Client: The target is a Cro/CI family transcriptional regulator from Pseudomonas: MSRITLNQFAISKGQTKAAQLLGMSQGALNKALRVGRDIFVTEASDGTFHAEEVRPFPSQNQLKKSAA

The starting minibinder is: SPLTDNQMENIFANEFYGNEDDPEEQLKIVRKYAEIFKKSPKLTEALVTRMAEVYKESPKNKDFQSKLKKLLKKYLSKKDFEEFKKLAQ

Backbone model:
């Protein structure tokens, strides 16, 4: 099972359903897309969806591309 | 070529949240998409769900809440407006 970006997930499901599946508010999901956070979604074997954010270590100021 | 319901919903969301600094523009966007979506029960349901969440997340902007509620009462069916009120509690 490959993982996909949050943007690809939101395009596939629509933002309302994507937010519901990930347990996020719709505004929070839209903001994450607009800011361009490096979030990836995987589907577990039980059919649930999980999101992970990739961040550099150690933390530093980041300029992220907006999601389109 | 026609857009899918998911594409239409995403366009609405992007327009709405993309204008977070302009509440009057956000209200114009809601009015526009309420009209566009009215023949699609799925899209109307998504609009109602989103606006109820937005309403609850704006407790300190009573002017915006009042205008949003008034707009939705005008442009939604009675059934859909009652659902909005239920979800916005």
């Amino acid at each position: 099972m490959s993982r996909i970006t949050l943007n690809q997930f939101a395009i596939s499901k629509g933002q309302t359903k994507a937010a519901q599946l990930l347990g996020m508010s719709q505004g929070a999901l839209n903001k994450a897309l607009r800011v361009g956070r490096d979030i990836f979604v995987t589907e577990a074997s039980d059919g649930t969806f999980h999101a992970e954010e990739v961040r550099p270590f150690p933390s530093q100021n980041q300029l992220k591309k907006s999601a389109a | 070529s026609p857009l899918t319901d998911n594409q239409m919903e995403n366009i609405f969301a992007n327009e709405f949240y993309g204008n977070e600094d302009d509440p009057e523009e956000q209200l114009k966007i809601v009015r526009k998409y309420a009209e566009i979506f009215k023949k699609s029960p799925k899209l109307t349901e998504a609009l109602v769900t989103r606006m109820a969440e937005v309403y609850k997340e704006s407790p300190k902007n009573k002017d915006f809440q009042s205008k949003l509620k008034k707009l939705l009462k005008k442009y939604l069916s009675k059934k859909d407006f009652e659902e909005f009120k239920k979800l916005a509690q």

Consultant: Every structure and binding outcome here is a computed prediction, with nothing measured.

Client: Tell me whether Glu20→Ala + Glu53→Gln affects binding. The binder's loop residue Glu20 forms a salt bridge with target Arg34. Its Glu53, on helix 3, rests against target Ser25 and Gln26, hydrogen-bonding to the latter's backbone.

Consultant: It seems to: predicted binding weakens greatly, and no reliable bound arrangement emerges. Losing the salt bridge may matter, but this variant cannot separate the two mutations.

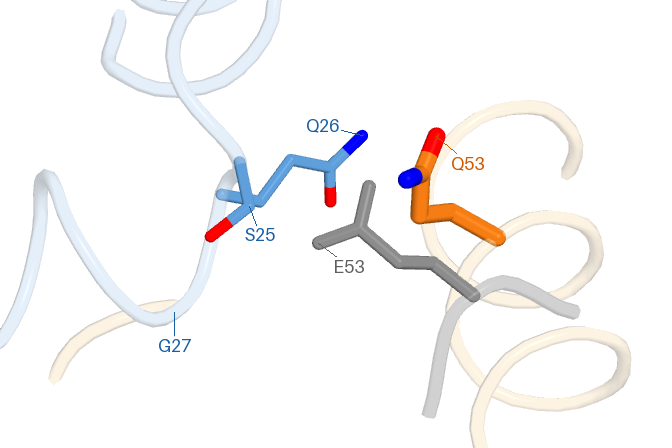
Binder Glu53→Gln, with the old side chain gray, the new one orange, and target Ser25, Gln26 and Gly27 blue. The close-ups each come from a single predicted structure, whose polar contacts are dashed; the text goes by what most predictions agree on, which may be fewer bonds.

Client: Suppose Glu20→Trp alone replaces that partner of target Arg34. Does the design become a poorer binder?

Consultant: Yes, a far poorer one in the prediction, with no clear placement. Tryptophan is bulky and uncharged, so it probably cannot replace the carboxylate's attraction to arginine.

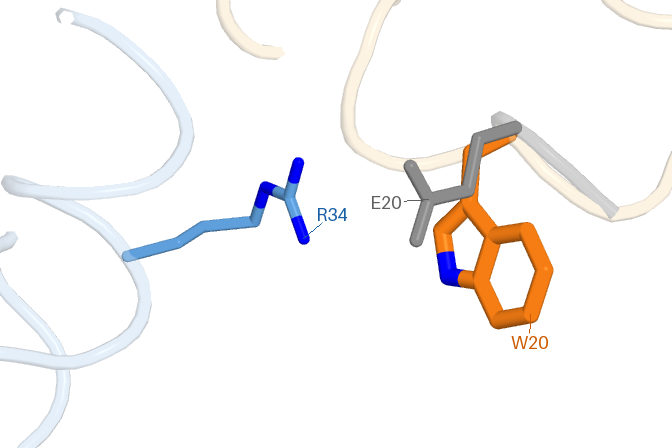
Binder Glu20→Trp, overlaid on the earlier pose, with target Arg34.

Client: Binder Tyr17, on helix 1, lies against target Gln26, Gly27 and Asn30. How does Tyr17→Phe rank against the running best?

Consultant: Far below it in predicted binding, and its contacts are uncertain. Only the hydroxyl is removed, suggesting that this polar patch prefers a ring with a polar tip, although no specific hydrogen bond explains the loss.

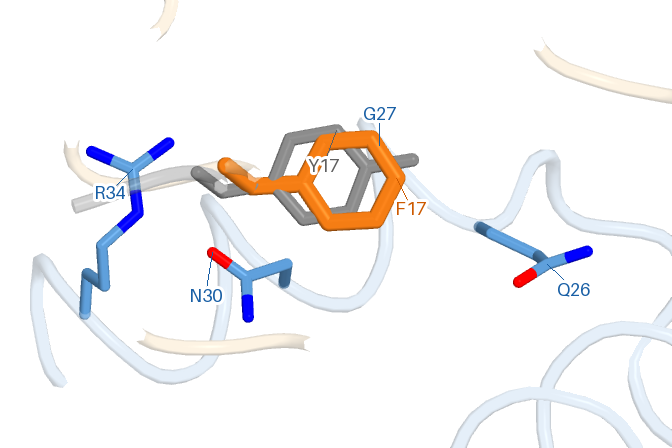
Binder Tyr17→Phe with target Gln26, Gly27, Asn30 and Arg34.

Client: Ala13, on the same helix, just grazes target Gln15 and Asn30. Would the binder bind better or worse after Ala13→Glu?

Consultant: Much worse, the prediction suggests, with no convincing fit. A long, charged side chain may crowd a space that accommodates a methyl group.

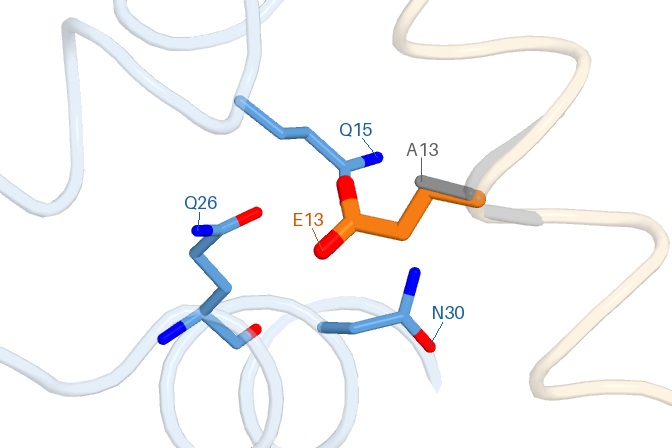
Binder Ala13→Glu, overlaid on the earlier pose, with target Gln15, Gln26 and Asn30.

Client: Binder Val54, on helix 3, has no lasting target contact. Is binding lower or higher after Val54→Leu?

Consultant: Lower, as modelled, and the complex is poorly defined. Interface contacts don't explain this; perhaps leucine disturbs the binder's own packing.

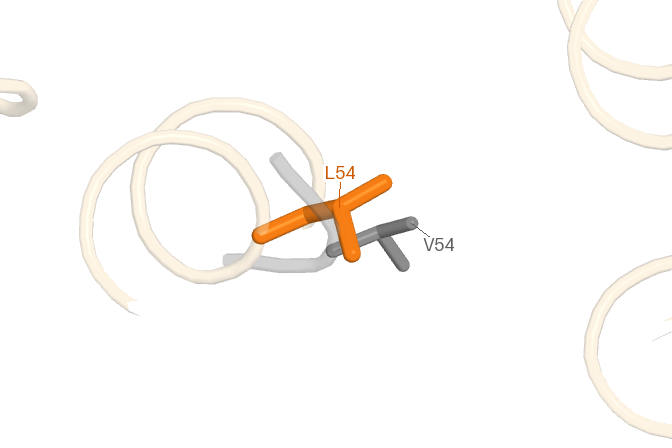
Binder Val54→Leu, with no target residue close enough to draw.

Client: Tell me whether binder Tyr17→Asp affects binding. It replaces the ring lying on target Gln26, Gly27 and Asn30.

Consultant: It seems to: computed binding drops sharply, leaving no dependable pose. Aspartate is polar but probably too short to cover the patch. Together with the phenylalanine result, this suggests that both ring and hydroxyl matter.

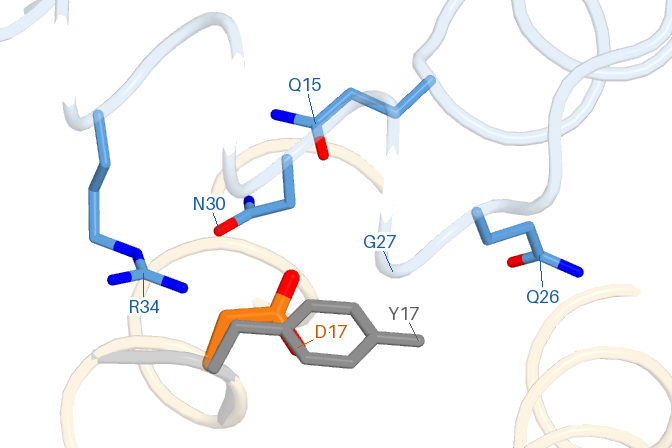
Binder Tyr17→Asp, overlaid on the earlier pose, with target residues including Gln26, Gly27 and Asn30.

Client: Suppose the binder carries Glu53→Asp + Pro59→Lys. Glu53 touches target Ser25 and Gln26, while Pro59, in a loop, has no regular target partner. Is it a poorer binder?

Consultant: Yes, it is predicted to be poorer, and its placement is unclear. The shorter acid might miss the backbone of target Gln26, or losing proline might loosen the loop.

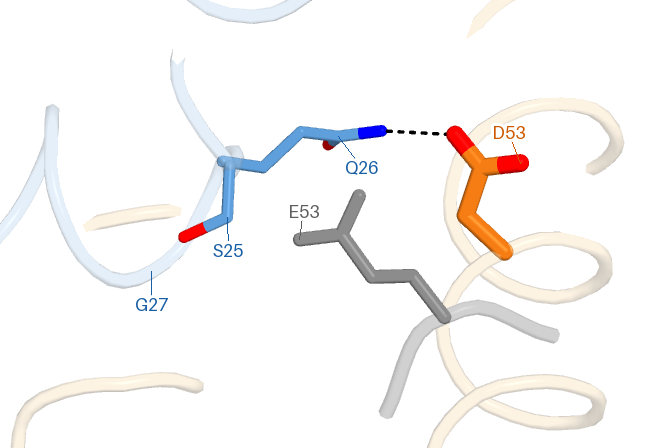
Binder Glu53→Asp with target Ser25, Gln26 and Gly27.

Client: Binder Gly18, on helix 1, makes no consistent target contact. Where does Gly18→Ala rank against the running best?

Consultant: Above it in predicted binding, so this becomes the running best. Alanine makes no consistent contact either. It favors helices more than glycine does, so it may steady the segment carrying binder Tyr17.

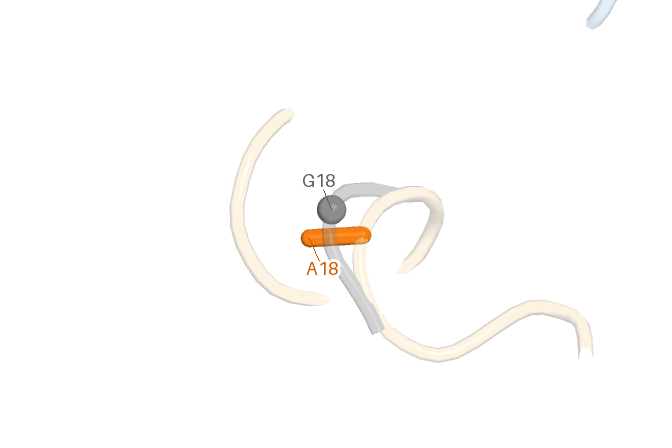
Binder Gly18→Ala, with no target residue near enough to show.

Client: Binder Asn6, on helix 1, hydrogen-bonds to the backbone of target Ser12 and sits against target Gly14. Would binding be better or worse after Asn6→Tyr?

Consultant: Far worse, apparently, and the prediction finds no trustworthy complex. A large ring probably cannot reproduce the small amide's close approach to the backbone.

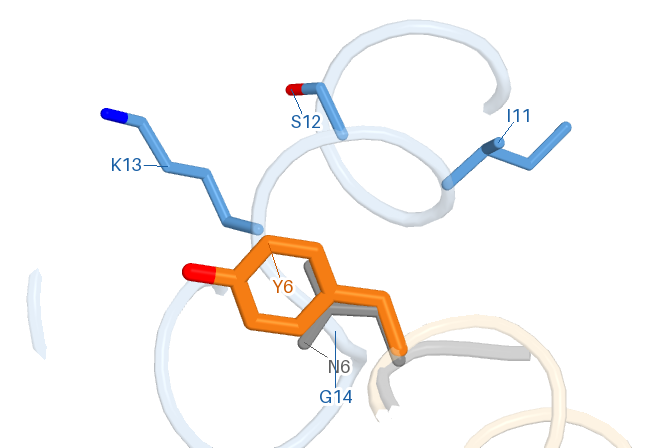
Binder Asn6→Tyr with target Ile11, Ser12, Lys13 and Gly14.

Client: Binder Glu9, also on helix 1, touches target Gly14 and Thr16, hydrogen-bonding to the threonine's backbone and side chain. Is binding lower or higher after Glu9→His?

Consultant: Much lower, by prediction, with no settled docking position. A carboxylate can accept hydrogen bonds from a backbone amide and a hydroxyl together, which histidine probably cannot manage here.

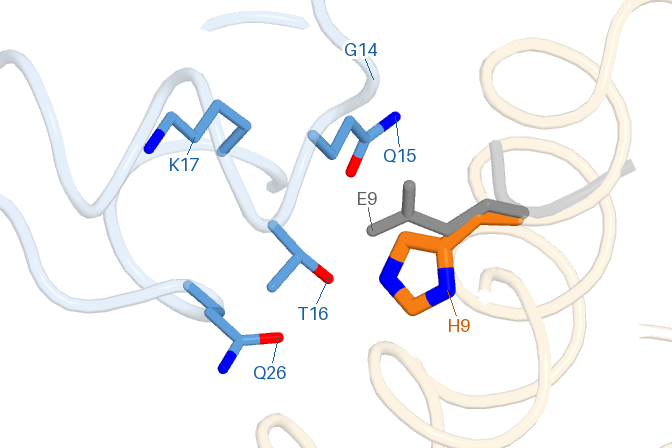
Binder Glu9→His, overlaid on the earlier pose, with target residues including Gly14, Gln15 and Thr16.

Client: Binder Arg50, on helix 3, hydrogen-bonds to target Thr16 and Gln26 and leans on that glutamine. Tell me whether Arg50→Ile affects binding.

Consultant: It seems to: predicted binding improves greatly, and Ile50 joins Ala18 in the running best. Isoleucine still touches target Gln26 but makes no side-chain hydrogen bonds. Arginine's bonds may not repay the cost of immobilizing a flexible, charged side chain and stripping away its water.

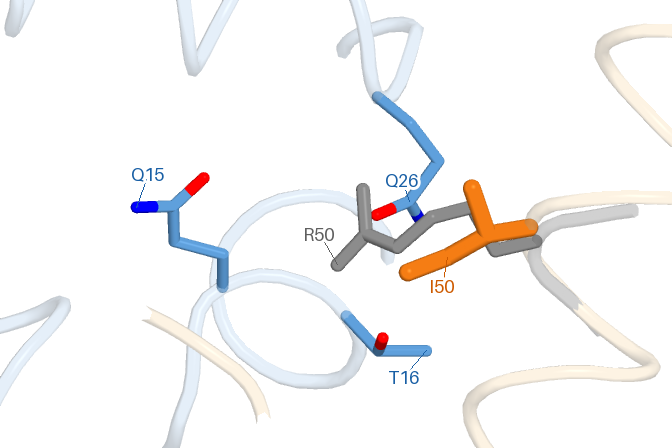
Binder Arg50→Ile with target Gln15, Thr16 and Gln26.

Client: Suppose Thr44→Lys is present, at a binder helix 3 position without persistent target contact. Does that make a poorer binder?

Consultant: No, it is expected to be about as good, and the running best stays. Lysine doesn't engage the target either, which probably explains the indifference.

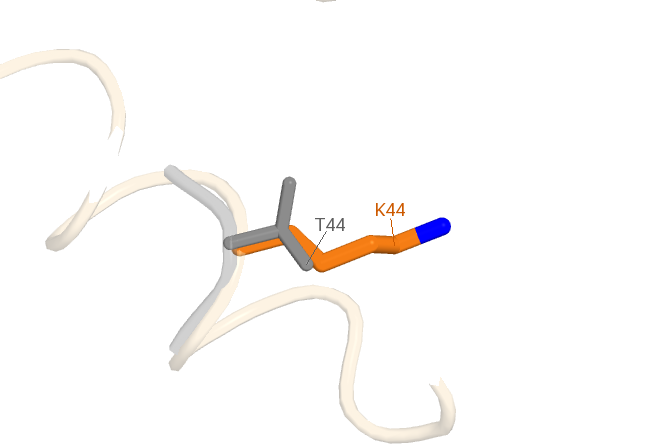
Binder Thr44→Lys, with no target residue within drawing range.

Client: How does Ser1→Gly + Lys70→Phe rank against the running best? Neither binder residue, in the opening loop and helix 4 respectively, steadily touches the target.

Consultant: Level with it in computed binding, so neither mutation is kept. The replacements also lack stable target contacts, suggesting that both sites lie outside the interface.

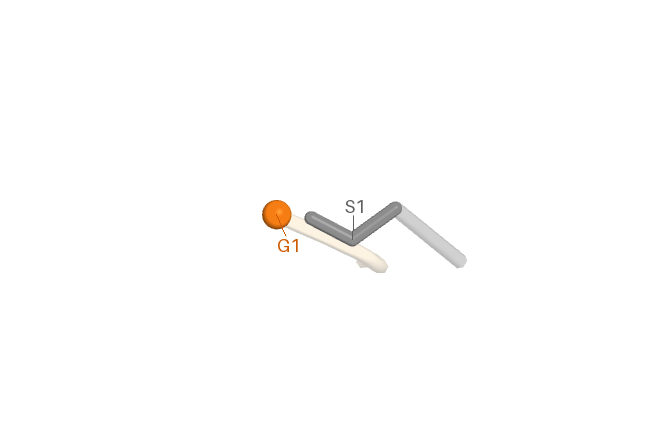
Binder Ser1→Gly, with no target residue close enough to appear.

Client: Binder Asn14, on helix 1, hydrogen-bonds to target Gln15 and Asn30. Would binding be better or worse after Asn14→Asp?

Consultant: Neither; predicted binding is similar, and the running best is unchanged. Aspartate keeps the same partners, plausibly because their amides can donate hydrogen bonds to either side chain.

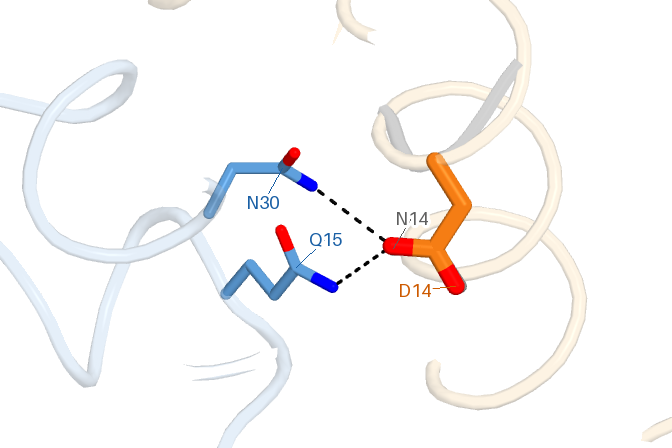
Binder Asn14→Asp with target Gln15 and Asn30.

Client: Binder Asn10, on helix 1, hydrogen-bonds to the target backbone at Ala10 and Gln15 and nestles against that glutamine. Is binding lower or higher after Asn10→Ser?

Consultant: Lower, as modelled. Serine only brushes target Gln15 and seems too short to bridge those backbone groups. Binder Asn6 gains a hydrogen bond to the backbone of target Ile11, but binder Glu20 loses its salt bridge to target Arg34.

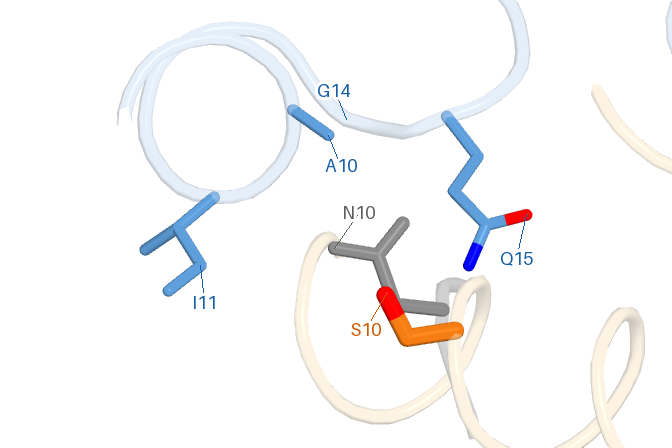
Binder Asn10→Ser with target Ala10, Ile11, Gly14 and Gln15.

Client: Tell me whether Asn14→Asp + Thr49→Ser affects binding. Binder Asn14 bonds to target Gln15 and Asn30, while binder Thr49, on helix 3, rests on target Thr16.

Consultant: It seems to: predicted binding improves, and both mutations enter the running best. Asp14 keeps its partners, Ser49 hydrogen-bonds to target Gln26, and binder Glu53 gains a bond to the backbone of target Gly27. Since Asn14→Asp alone changes little, serine probably makes the difference, though it may need Asp14 alongside it.

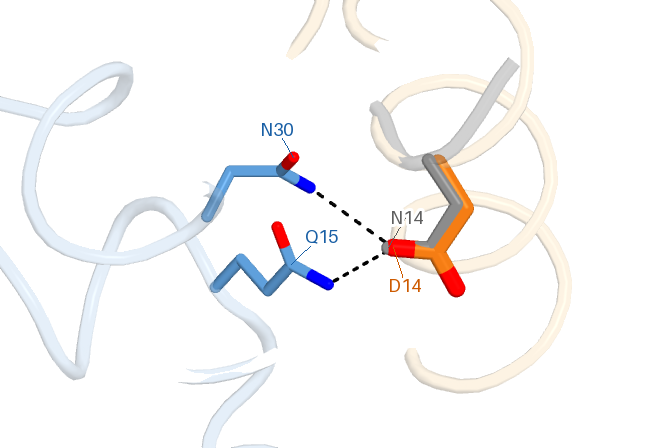
Binder Asn14→Asp beside target Gln15 and Asn30.

Client: Which design is best overall?

Consultant: The one carrying Asn14→Asp + Gly18→Ala + Thr49→Ser + Arg50→Ile, which has a confidently modelled interface and far better predicted binding than the start: SPLTDNQMENIFADEFYANEDDPEEQLKIVRKYAEIFKKSPKLTEALVSIMAEVYKESPKNKDFQSKLKKLLKKYLSKKDFEEFKKLAQ

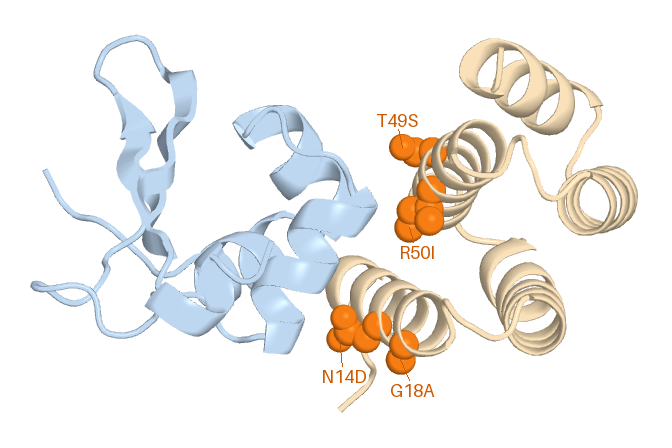
The whole final complex, with the target pale blue, the binder pale orange and side chains differing from the start as orange spheres.

Client: What does this target want from a binder?

Consultant: The predictions favor closely fitted polar side chains. On binder helix 1, the small amides Asn6 and Asn10 bond to the target backbone, while the acid Glu9 engages target Thr16. Binder position 14 takes Asn or Asp to meet target Gln15 and Asn30, and binder Tyr17 covers target Gln26, Gly27 and Asn30.

On helix 3, they favor small, polar Ser49 and the long acid Glu53 around target Gln26. They also prefer isoleucine to arginine at binder position 50, alanine to glycine at 18, and retaining Glu20, although none of these shows a steady target contact in the final complex.

They argue against tyrosine at binder position 6, histidine at 9, serine at 10, glutamate at 13, tryptophan at 20 and leucine at 54, and against removing either the hydroxyl or the ring of Tyr17.